# Shaping a nanobody against a DUF559 protein

The target is a DUF559 domain-containing protein from Actinomycetes, possibly just one domain of it.

Target sequence: MPIGRVDFFFEDQRAVGEFDGLAKYTKHLRPGQTTEQAVIEEKLREDRIRRAGYGVARWGWRELSEPAEVARRLRRAFG

Starting nanobody: QVQLQESGGGLVQAGGSLRLSCAASGTSNNFDAFGWYRQAPGKERELVAGIMLNGNTVYADSVKGRFTISRDNAKNTVYLQMNSLKPEDTAVYYCAVLRVDGSYGGDPYSYWGQGTQVTVSS

The predicted pose of the binder on its target:
């Protein structure tokens, strides 16, 4: 089953990386979609990714100065 | 070795415009995120604007509507168009990048430029 669009797909490590994930989705609301609905849909999307057997790592603009923290999150997602 | 070179800073009167450029060299890879940060004397460095490889952007509230970030992937260069400049925009402006290898051939890394001074006089 396809997991849909993701920012980074680490197939060998069975993991996904998302940059600025939640803020990105709330900025792209569909017509009639509320912010609360976007948050719920993102949680459901992440759950689908995890149920497909993929780890998930997230980071944002704060982490640009901390690439080691991004690495730690990715390694945790790799399992 | 990746190097970032900022240019386009200078002295401008309030209400004026400047265009900053940041060219990345030493790699053929596109970076996943380019950010413009600024630091005024005695203050902490703050994010001004950011642009991701997919084109998504973010702006500090203080610059929304006045500043525009863009990128030219063929030149591995990011731009910051600064319009309606105010004295409070005076700062050293820094370009920064983050690279996460999609094949994970190495750990994530970031680089920072040396900065370019922007001075807005009243």
């Amino acid at each position: 089953m396809p997991i849909g669009r993701v920012d980074f797909f680490f197939e060998d490590q069975r993991a996904v990386g998302e940059f600025d994930g939640l803020a990105k989705y709330t900025k792209h609301l569909r017509p009639g979609q509320t912010t609360e609905q976007a948050v719920i849909e993102e949680k459901l999307r992440e759950d689908r990714i995890r149920r497909a057997g993929y780890g998930v790592a997230r980071w944002g603009w704060r982490e640009l100065s901390e690439p080691a923290e991004v690495a730690r999150r990715l390694r945790r997602a790799f399992g | 070795q990746v190097q970032l070179q900022e240019s386009g800073g200078g002295l401008v009167q309030a209400g004026g415009s400047l265009r900053l450029s940041c060219a990345a060299s030493g790699t053929s890879n596109n970076f996943d995120a380019f950010g413009w940060y600024r630091q005024a004397p005695g203050k902490e460095r703050e994010l001004v604007a950011g642009i991701m490889l997919n084109g998504n952007t973010v702006y500090a509230d203080s610059v929304k509507g006045r500043f525009t970030i863009s990128r030219d992937n063929a030149k591995n260069t990011v731009y910051l168009q600064m319009n309606s400049l105010k004295p409070e925009d005076t700062a050293v402006y820094y370009c920064a990048v983050l690279r996460v290898d999609g094949s994970y051939g190495g750990d994530p890394y970031s680089y920072w430029g040396q900065g370019t001074q922007v001075t807005v006089s009243s």

Numbering runs sequentially along each chain, without an antibody scheme. All structures and effects on binding here are a model's predictions, presumably reasonable but never measured.

The nanobody starts on a largely hydrophobic surface. Its A33, L47, M52 and V58 surround target W61, whose backbone hydrogen-bonds to binder Y37. CDR3 covers target strand residues F8, F10 and W59 and helical residues from L64 to F78, with binder D107 forming a salt bridge to target R75. Every swap is in the binder, and this design is the first lead.

## Round 1

What do T57→P and D101→G do, where T57 in CDR2 grazes target K27 and D101 in CDR3 grazes target F10?

Result: The pair is predicted to be tolerated, with no real gain, so the current lead stays. P57 has no stable contact and G101 remains marginal, suggesting neither position contributes much.

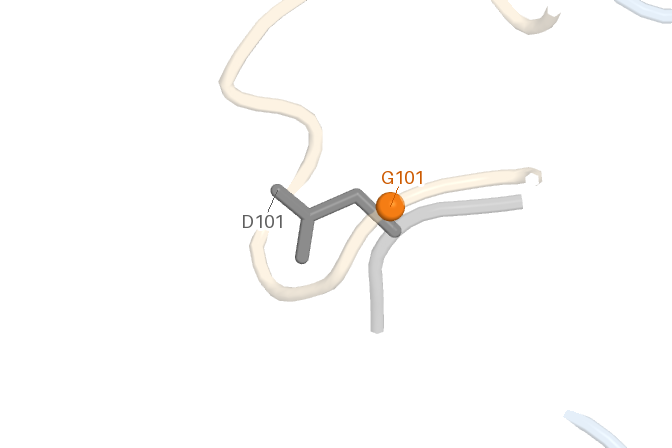
D101→G, with no target residue near enough to draw; close-ups show old side chains in gray, new ones in orange and target residues in blue. In every panel, a dashed line is a polar contact in that particular model; the description keeps to bonds found in a majority of the models.

## Round 2

In CDR3, L98 rests on target L64, and P108 on target V70, A71 and L74. How do L98→M and P108→V fare?

Result: The modelled interface improves, and this becomes the current lead. M98 keeps target L64, while V108 trades L74 for P67. Binder W112 gains target L64, M52 trades W61 for D7, and Y104 loses F10 and F78. The new hydrophobic pair may fit the helices better, though neither swap can be credited alone.

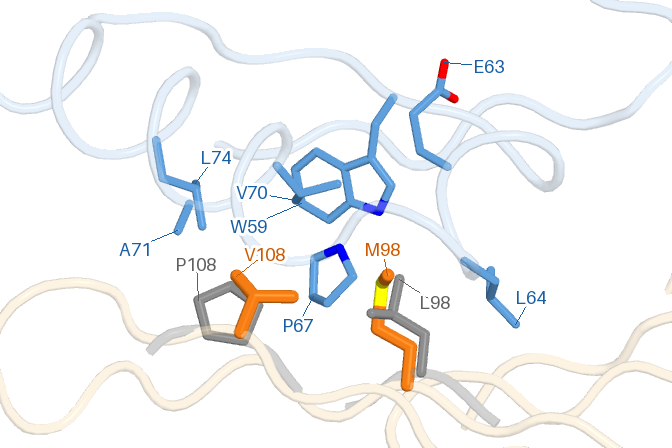
P108→V and L98→M among target L64, P67, V70, A71 and L74.

## Round 3

What about G106→Y and S110→F in CDR3? G106 skims target A71, L74, R75 and F78; S110 hydrogen-bonds to the target L64 backbone and touches P67.

Result: A large predicted loss follows, with no reliable binding arrangement. Phenylalanine cannot make serine's side-chain hydrogen bond, and either ring might crowd the helices.

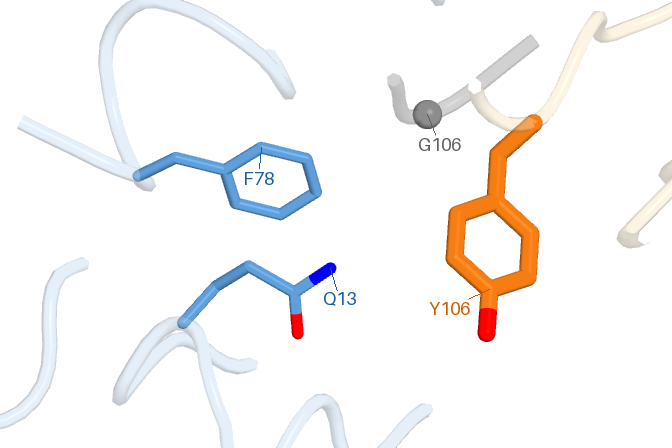
G106→Y laid onto the earlier pose, near target Q13 and F78.

## Round 4

F34 in CDR1 brushes target W61, and M52 in CDR2 lies against target D7 and F19. What comes of F34→D with M52→G?

Result: The modelled interaction gets weaker. D34 stays marginal and G52 loses its grip. Uncovering target F19 probably costs, and aspartate may suit the nanobody's fold poorly.

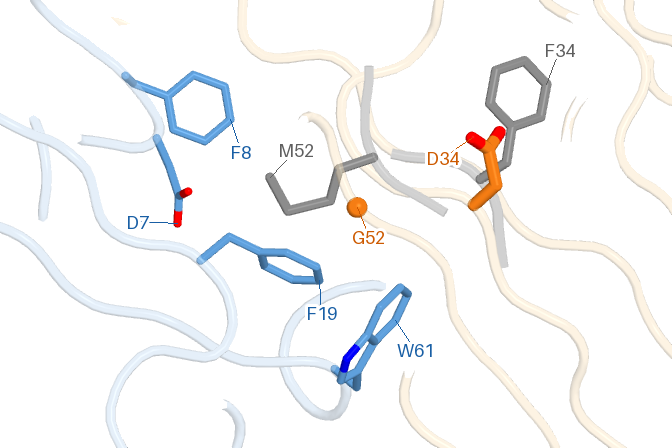
M52→G and F34→D with target D7, F8, F19 and W61.

## Round 5

How do G35→Y in CDR1 and Y109→K in CDR3 play out, given that the originals only graze target W61 and P67, respectively?

Result: They are predicted to be very damaging, and the model cannot place the binder confidently. There may be no room for a ring beside target W61, though the lysine could also be responsible.

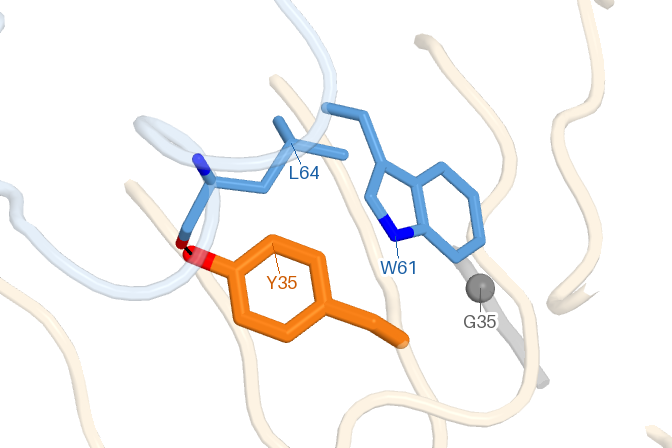
G35→Y beside target W61 and L64.

## Round 6

I51 in CDR2 lightly touches target W61, while G106 skims the helix carrying target L74. What follows from I51→P and G106→S?

Result: The modelled interface deteriorates sharply, leaving no dependable pose. Proline may distort the strand leading into CDR2, and polar serine offers little to a mostly greasy patch.

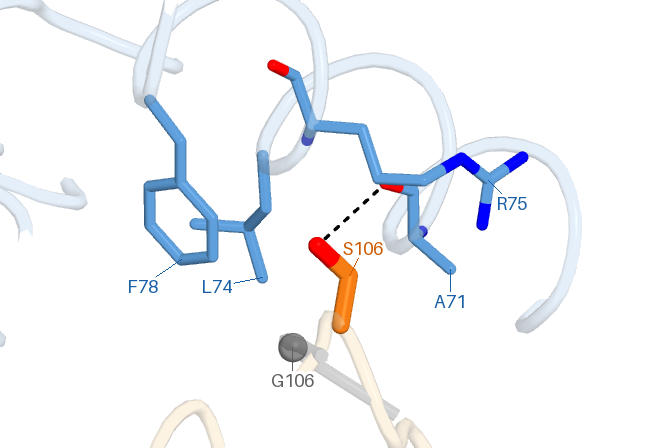
G106→S facing target A71, L74, R75 and F78.

## Round 7

What happens with V97→K and D107→T in CDR3? V97 grazes target L64, and D107 has no lasting contact in the current lead.

Result: The pair is predicted to be harmful. Both positions remain peripheral, and binder M52 loses target D7. These contacts explain little; lysine might disturb the base of CDR3.

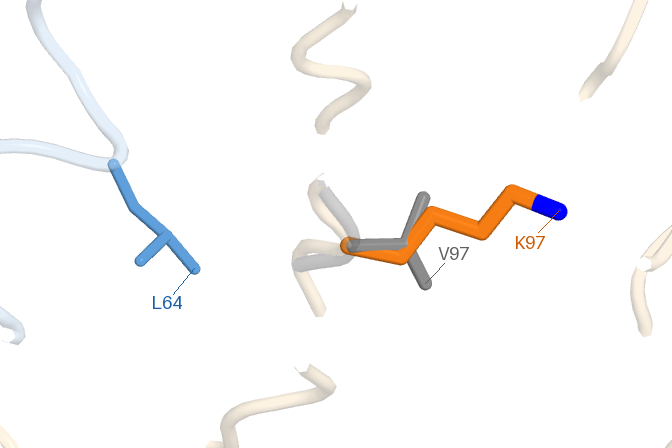
V97→K near target L64.

## Round 8

M52 covers target D7 and F19, and V97 brushes target L64. How do M52→V and V97→W compare?

Result: This is a predicted loss. V52 touches target F19 and W61, while W97 makes no stable contact. Valine may be too short, or tryptophan may unsettle the loop.

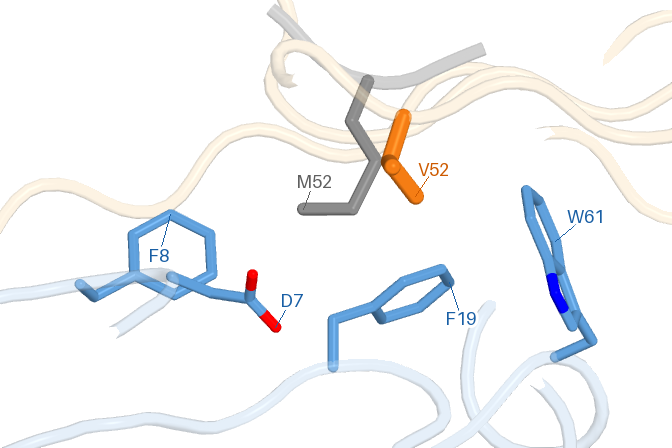
M52→V with target D7, F8, F19 and W61.

## Round 9

V108 sits on target P67, V70 and A71, and S110 bonds to the target L64 backbone and touches P67. What does adding one carbon to each, through V108→I and S110→T, do?

Result: The modelled interaction gets much weaker. I108 shifts to target W59 and V70; T110 touches L64 without the hydrogen bond. Binder M98 gains target F19, but Y37 and W112 lose L64, and M52 loses D7. The fit here appears tight.

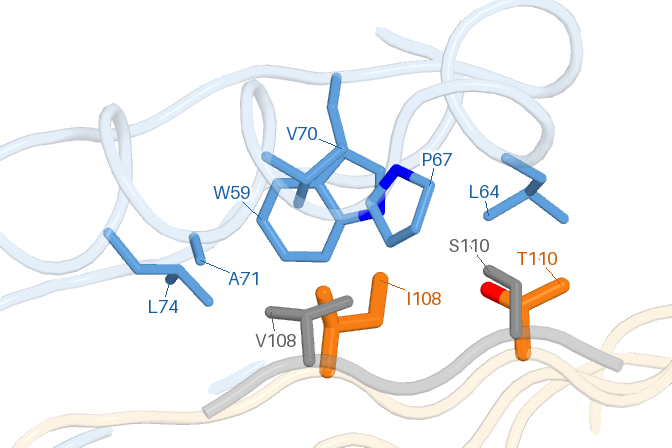
V108→I and S110→T around target W59, L64, P67 and V70.

## Round 10

In CDR3, V100 nestles against target F8, F10 and W59, while Y109 grazes target P67. What is the effect of V100→F and Y109→I?

Result: Predicted binding suffers greatly, and no trustworthy pose emerges. Phenylalanine may overfill the aromatic cluster, or Y109 may be needed to support the loop.

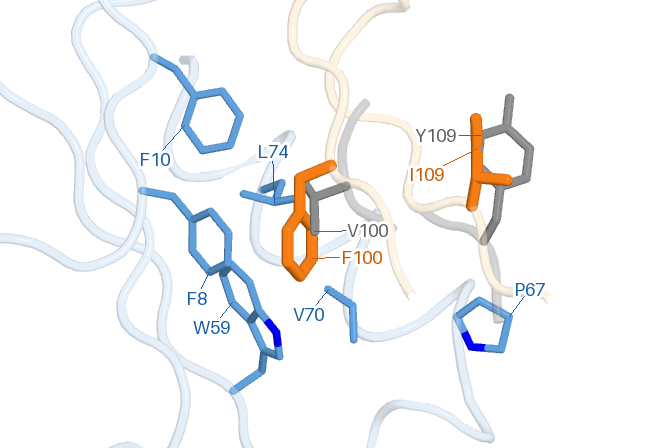
V100→F and Y109→I with target F8, F10, W59 and P67.

## Round 11

F34 brushes target W61, and G106 skims target A71, L74, R75 and F78. Where do F34→Y and G106→L take the design?

Result: They are predicted to be advantageous and enter the current lead. Y34 stays marginal, but L106 settles against target F10, A71, L74 and F78. Binder M98 gains target V70, and M52 loses D7. Leucine plausibly fills a hydrophobic gap, though its effect is not isolated.

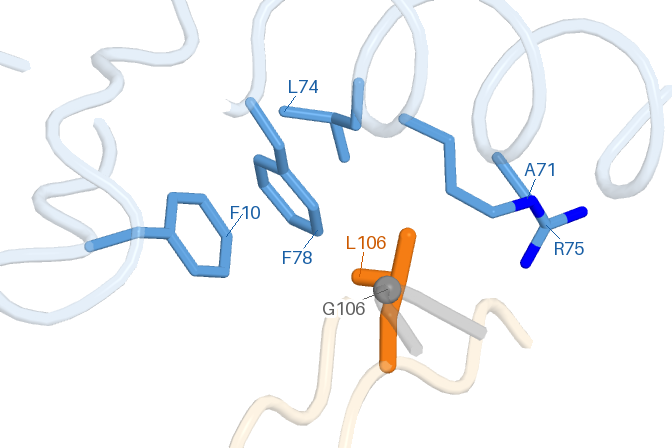
G106→L among target F10, A71, L74, R75 and F78.

## Round 12

A96 and V97, at the base of CDR3, both graze target L64. What do A96→M and V97→A bring?

Result: The predicted loss is large. M96 reaches target L64, A97 loses touch, and the binder G102 backbone bonds to target Q13. However, binder A33, M98 and W112 lose target F19, V70 and L64, respectively, suggesting that the added bulk displaces its neighbours.

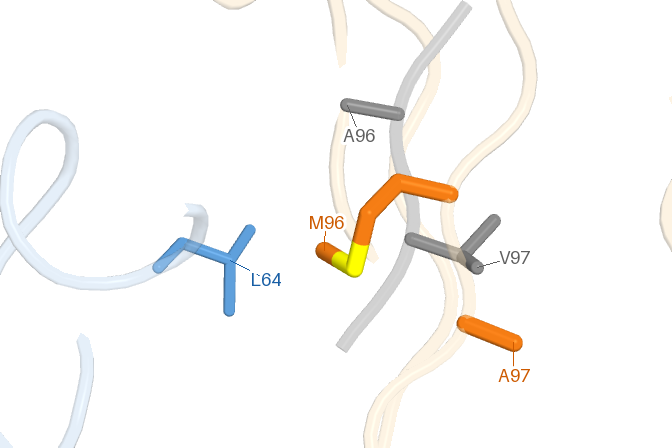
A96→M and V97→A beside target L64.

## Round 13

In CDR2, G50 just meets target W61, and N56 has no consistent contact. How do G50→L and N56→R turn out?

Result: They are predicted to be severely harmful, with no convincing placement of the binder. Leucine may take space that target W61 needs.

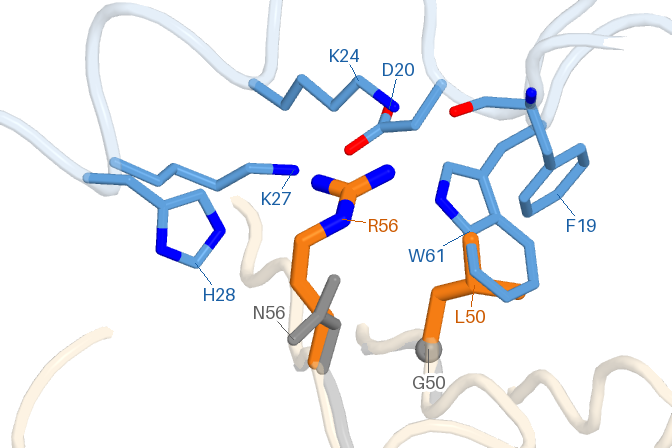
N56→R and G50→L laid onto the earlier pose, near target F19, K24, K27 and W61.

## Round 14

G35 and G50 each lightly touch target W61. What happens with G35→Q and G50→F?

Result: The modelled interface deteriorates badly, and the pose is uncertain. The absence of side chains here may be what makes room for the target's tryptophan.

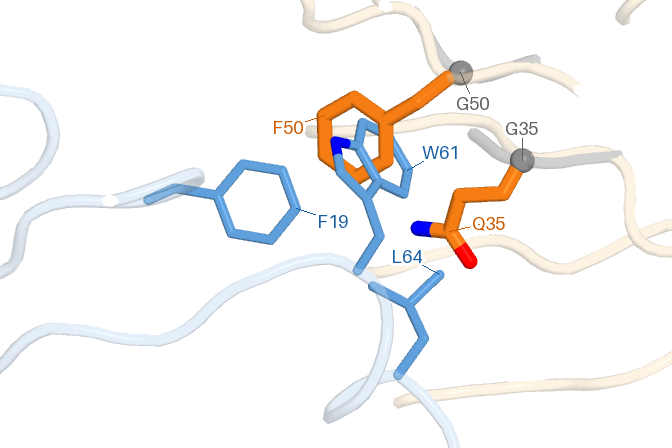
G50→F and G35→Q laid onto the earlier pose, beside target F19, W61 and L64.

## Round 15

N56 lacks a stable contact, and G102 in CDR3 grazes target F10. What do N56→H and G102→R change?

Result: The swaps are predicted to be harmless but no better, so the current lead stands. H56 touches target K24, while R102 bonds to the target F9 backbone and rests on F10. Such edge contacts may merely replace interactions with water.

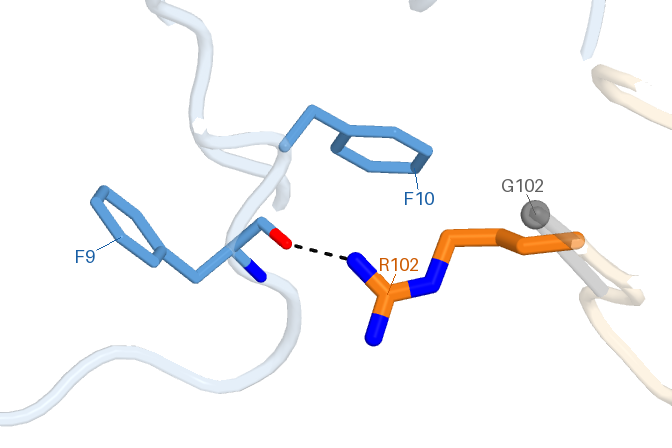
G102→R with target F9 and F10.

## Round 16

In CDR2, M52 now rests on target F19 and W61, and V58 on W61. What comes of M52→R and V58→E?

Result: The modelled interaction gets stronger, and both swaps join the current lead. R52 keeps both aromatic contacts, probably through its long stem. E58 touches target G21 and hydrogen-bonds to W61 and the L22 backbone. Binder L47 gains target L22 and W112 bonds to the target L64 backbone, although binder K64 nears the like-charged target K27. The added hydrogen bonds may explain the gain.

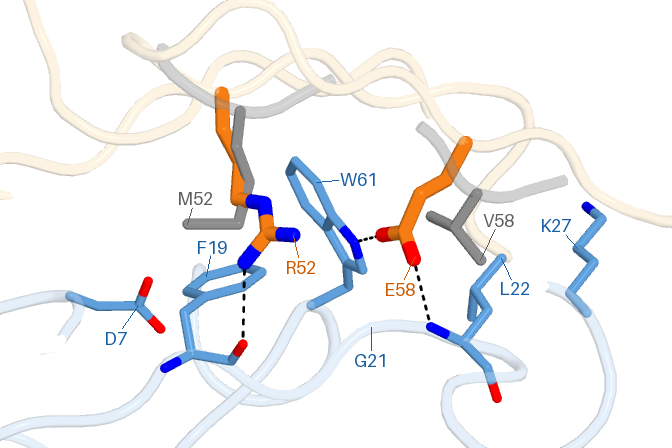
V58→E and M52→R with target F19, G21, L22 and W61.

## Round 17

Y59 in CDR2 brushes target L22 and K27, and V108 sits on target P67, V70 and A71. How do Y59→Q and V108→M perform?

Result: The pair is predicted to be damaging. Q59 only grazes target L22, and M108 trades A71 for W59. Binder E58 packs closer to target L22 and W61, and M98 trades P67 for F19, but Y37 loses L64 and R52 loses W61. As in round 9, enlarging residue 108 may shift the fit.

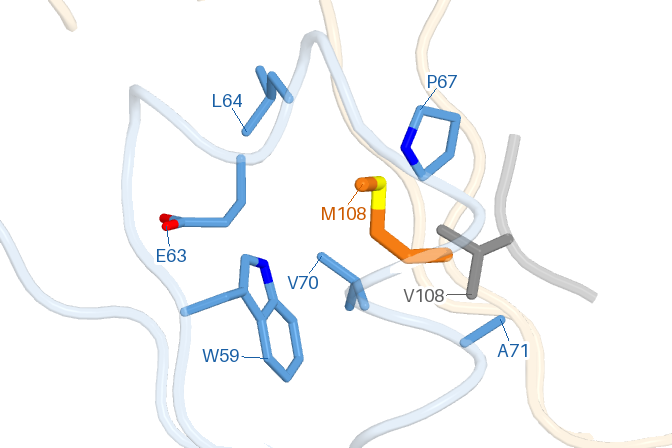
V108→M among target W59, P67, V70 and A71.

## Round 18

D32 in CDR1 lies against target F8, and G50 just meets target W61. What follows from D32→P and G50→I?

Result: A steep predicted loss leaves no credible pose. Isoleucine may crowd target W61, and proline could also bend CDR1.

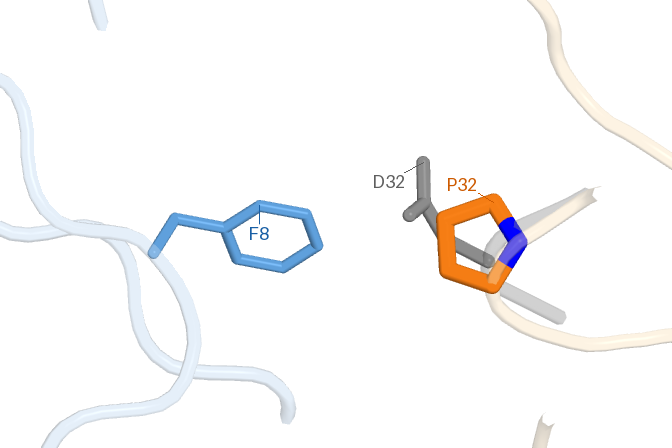
D32→P laid onto the earlier pose, next to target F8.

## What does this target want?

The best design comes from round 16 and carries F34→Y, M52→R, V58→E, L98→M, G106→L and P108→V. Its predicted binding is far better than the start's, with a confidently modelled interface.

Final nanobody: QVQLQESGGGLVQAGGSLRLSCAASGTSNNFDAYGWYRQAPGKERELVAGIRLNGNTEYADSVKGRFTISRDNAKNTVYLQMNSLKPEDTAVYYCAVMRVDGSYGLDVYSYWGQGTQVTVSS

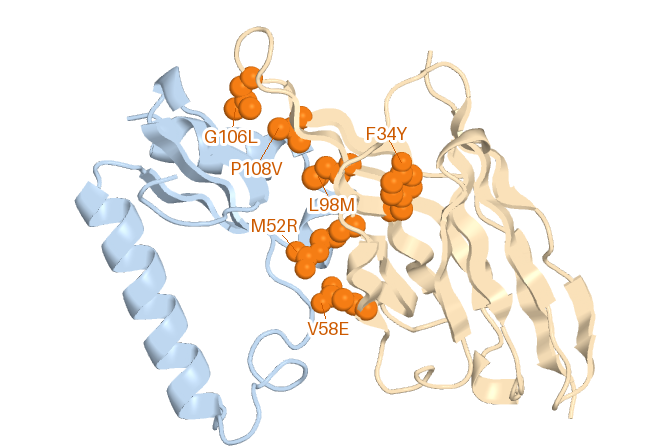
The whole final complex, with the target pale blue, the binder pale orange and changed side chains as orange spheres.

Around target F19 and W61, the predictions favor small binder A33, hydrophobic L47 and a long side chain such as R52, with E58 and Y37 supplying hydrogen bonds. Glycines at binder 35 and 50 appear to preserve the necessary space.

Across the target helices from L64 to F78, they favor fitted, nonaromatic hydrophobic residues: binder M98, L106 and V108. Compact V100 suits target F8 and W59, while small, polar S110 and framework W112 hold the target L64 backbone.

The predictions argue against side chains at binder 35 or 50, extra bulk at 96, 100, 108 or 110, replacing V97 or Y109, and proline at 32 or 51. Because swaps come in pairs, these are patterns rather than isolated effects.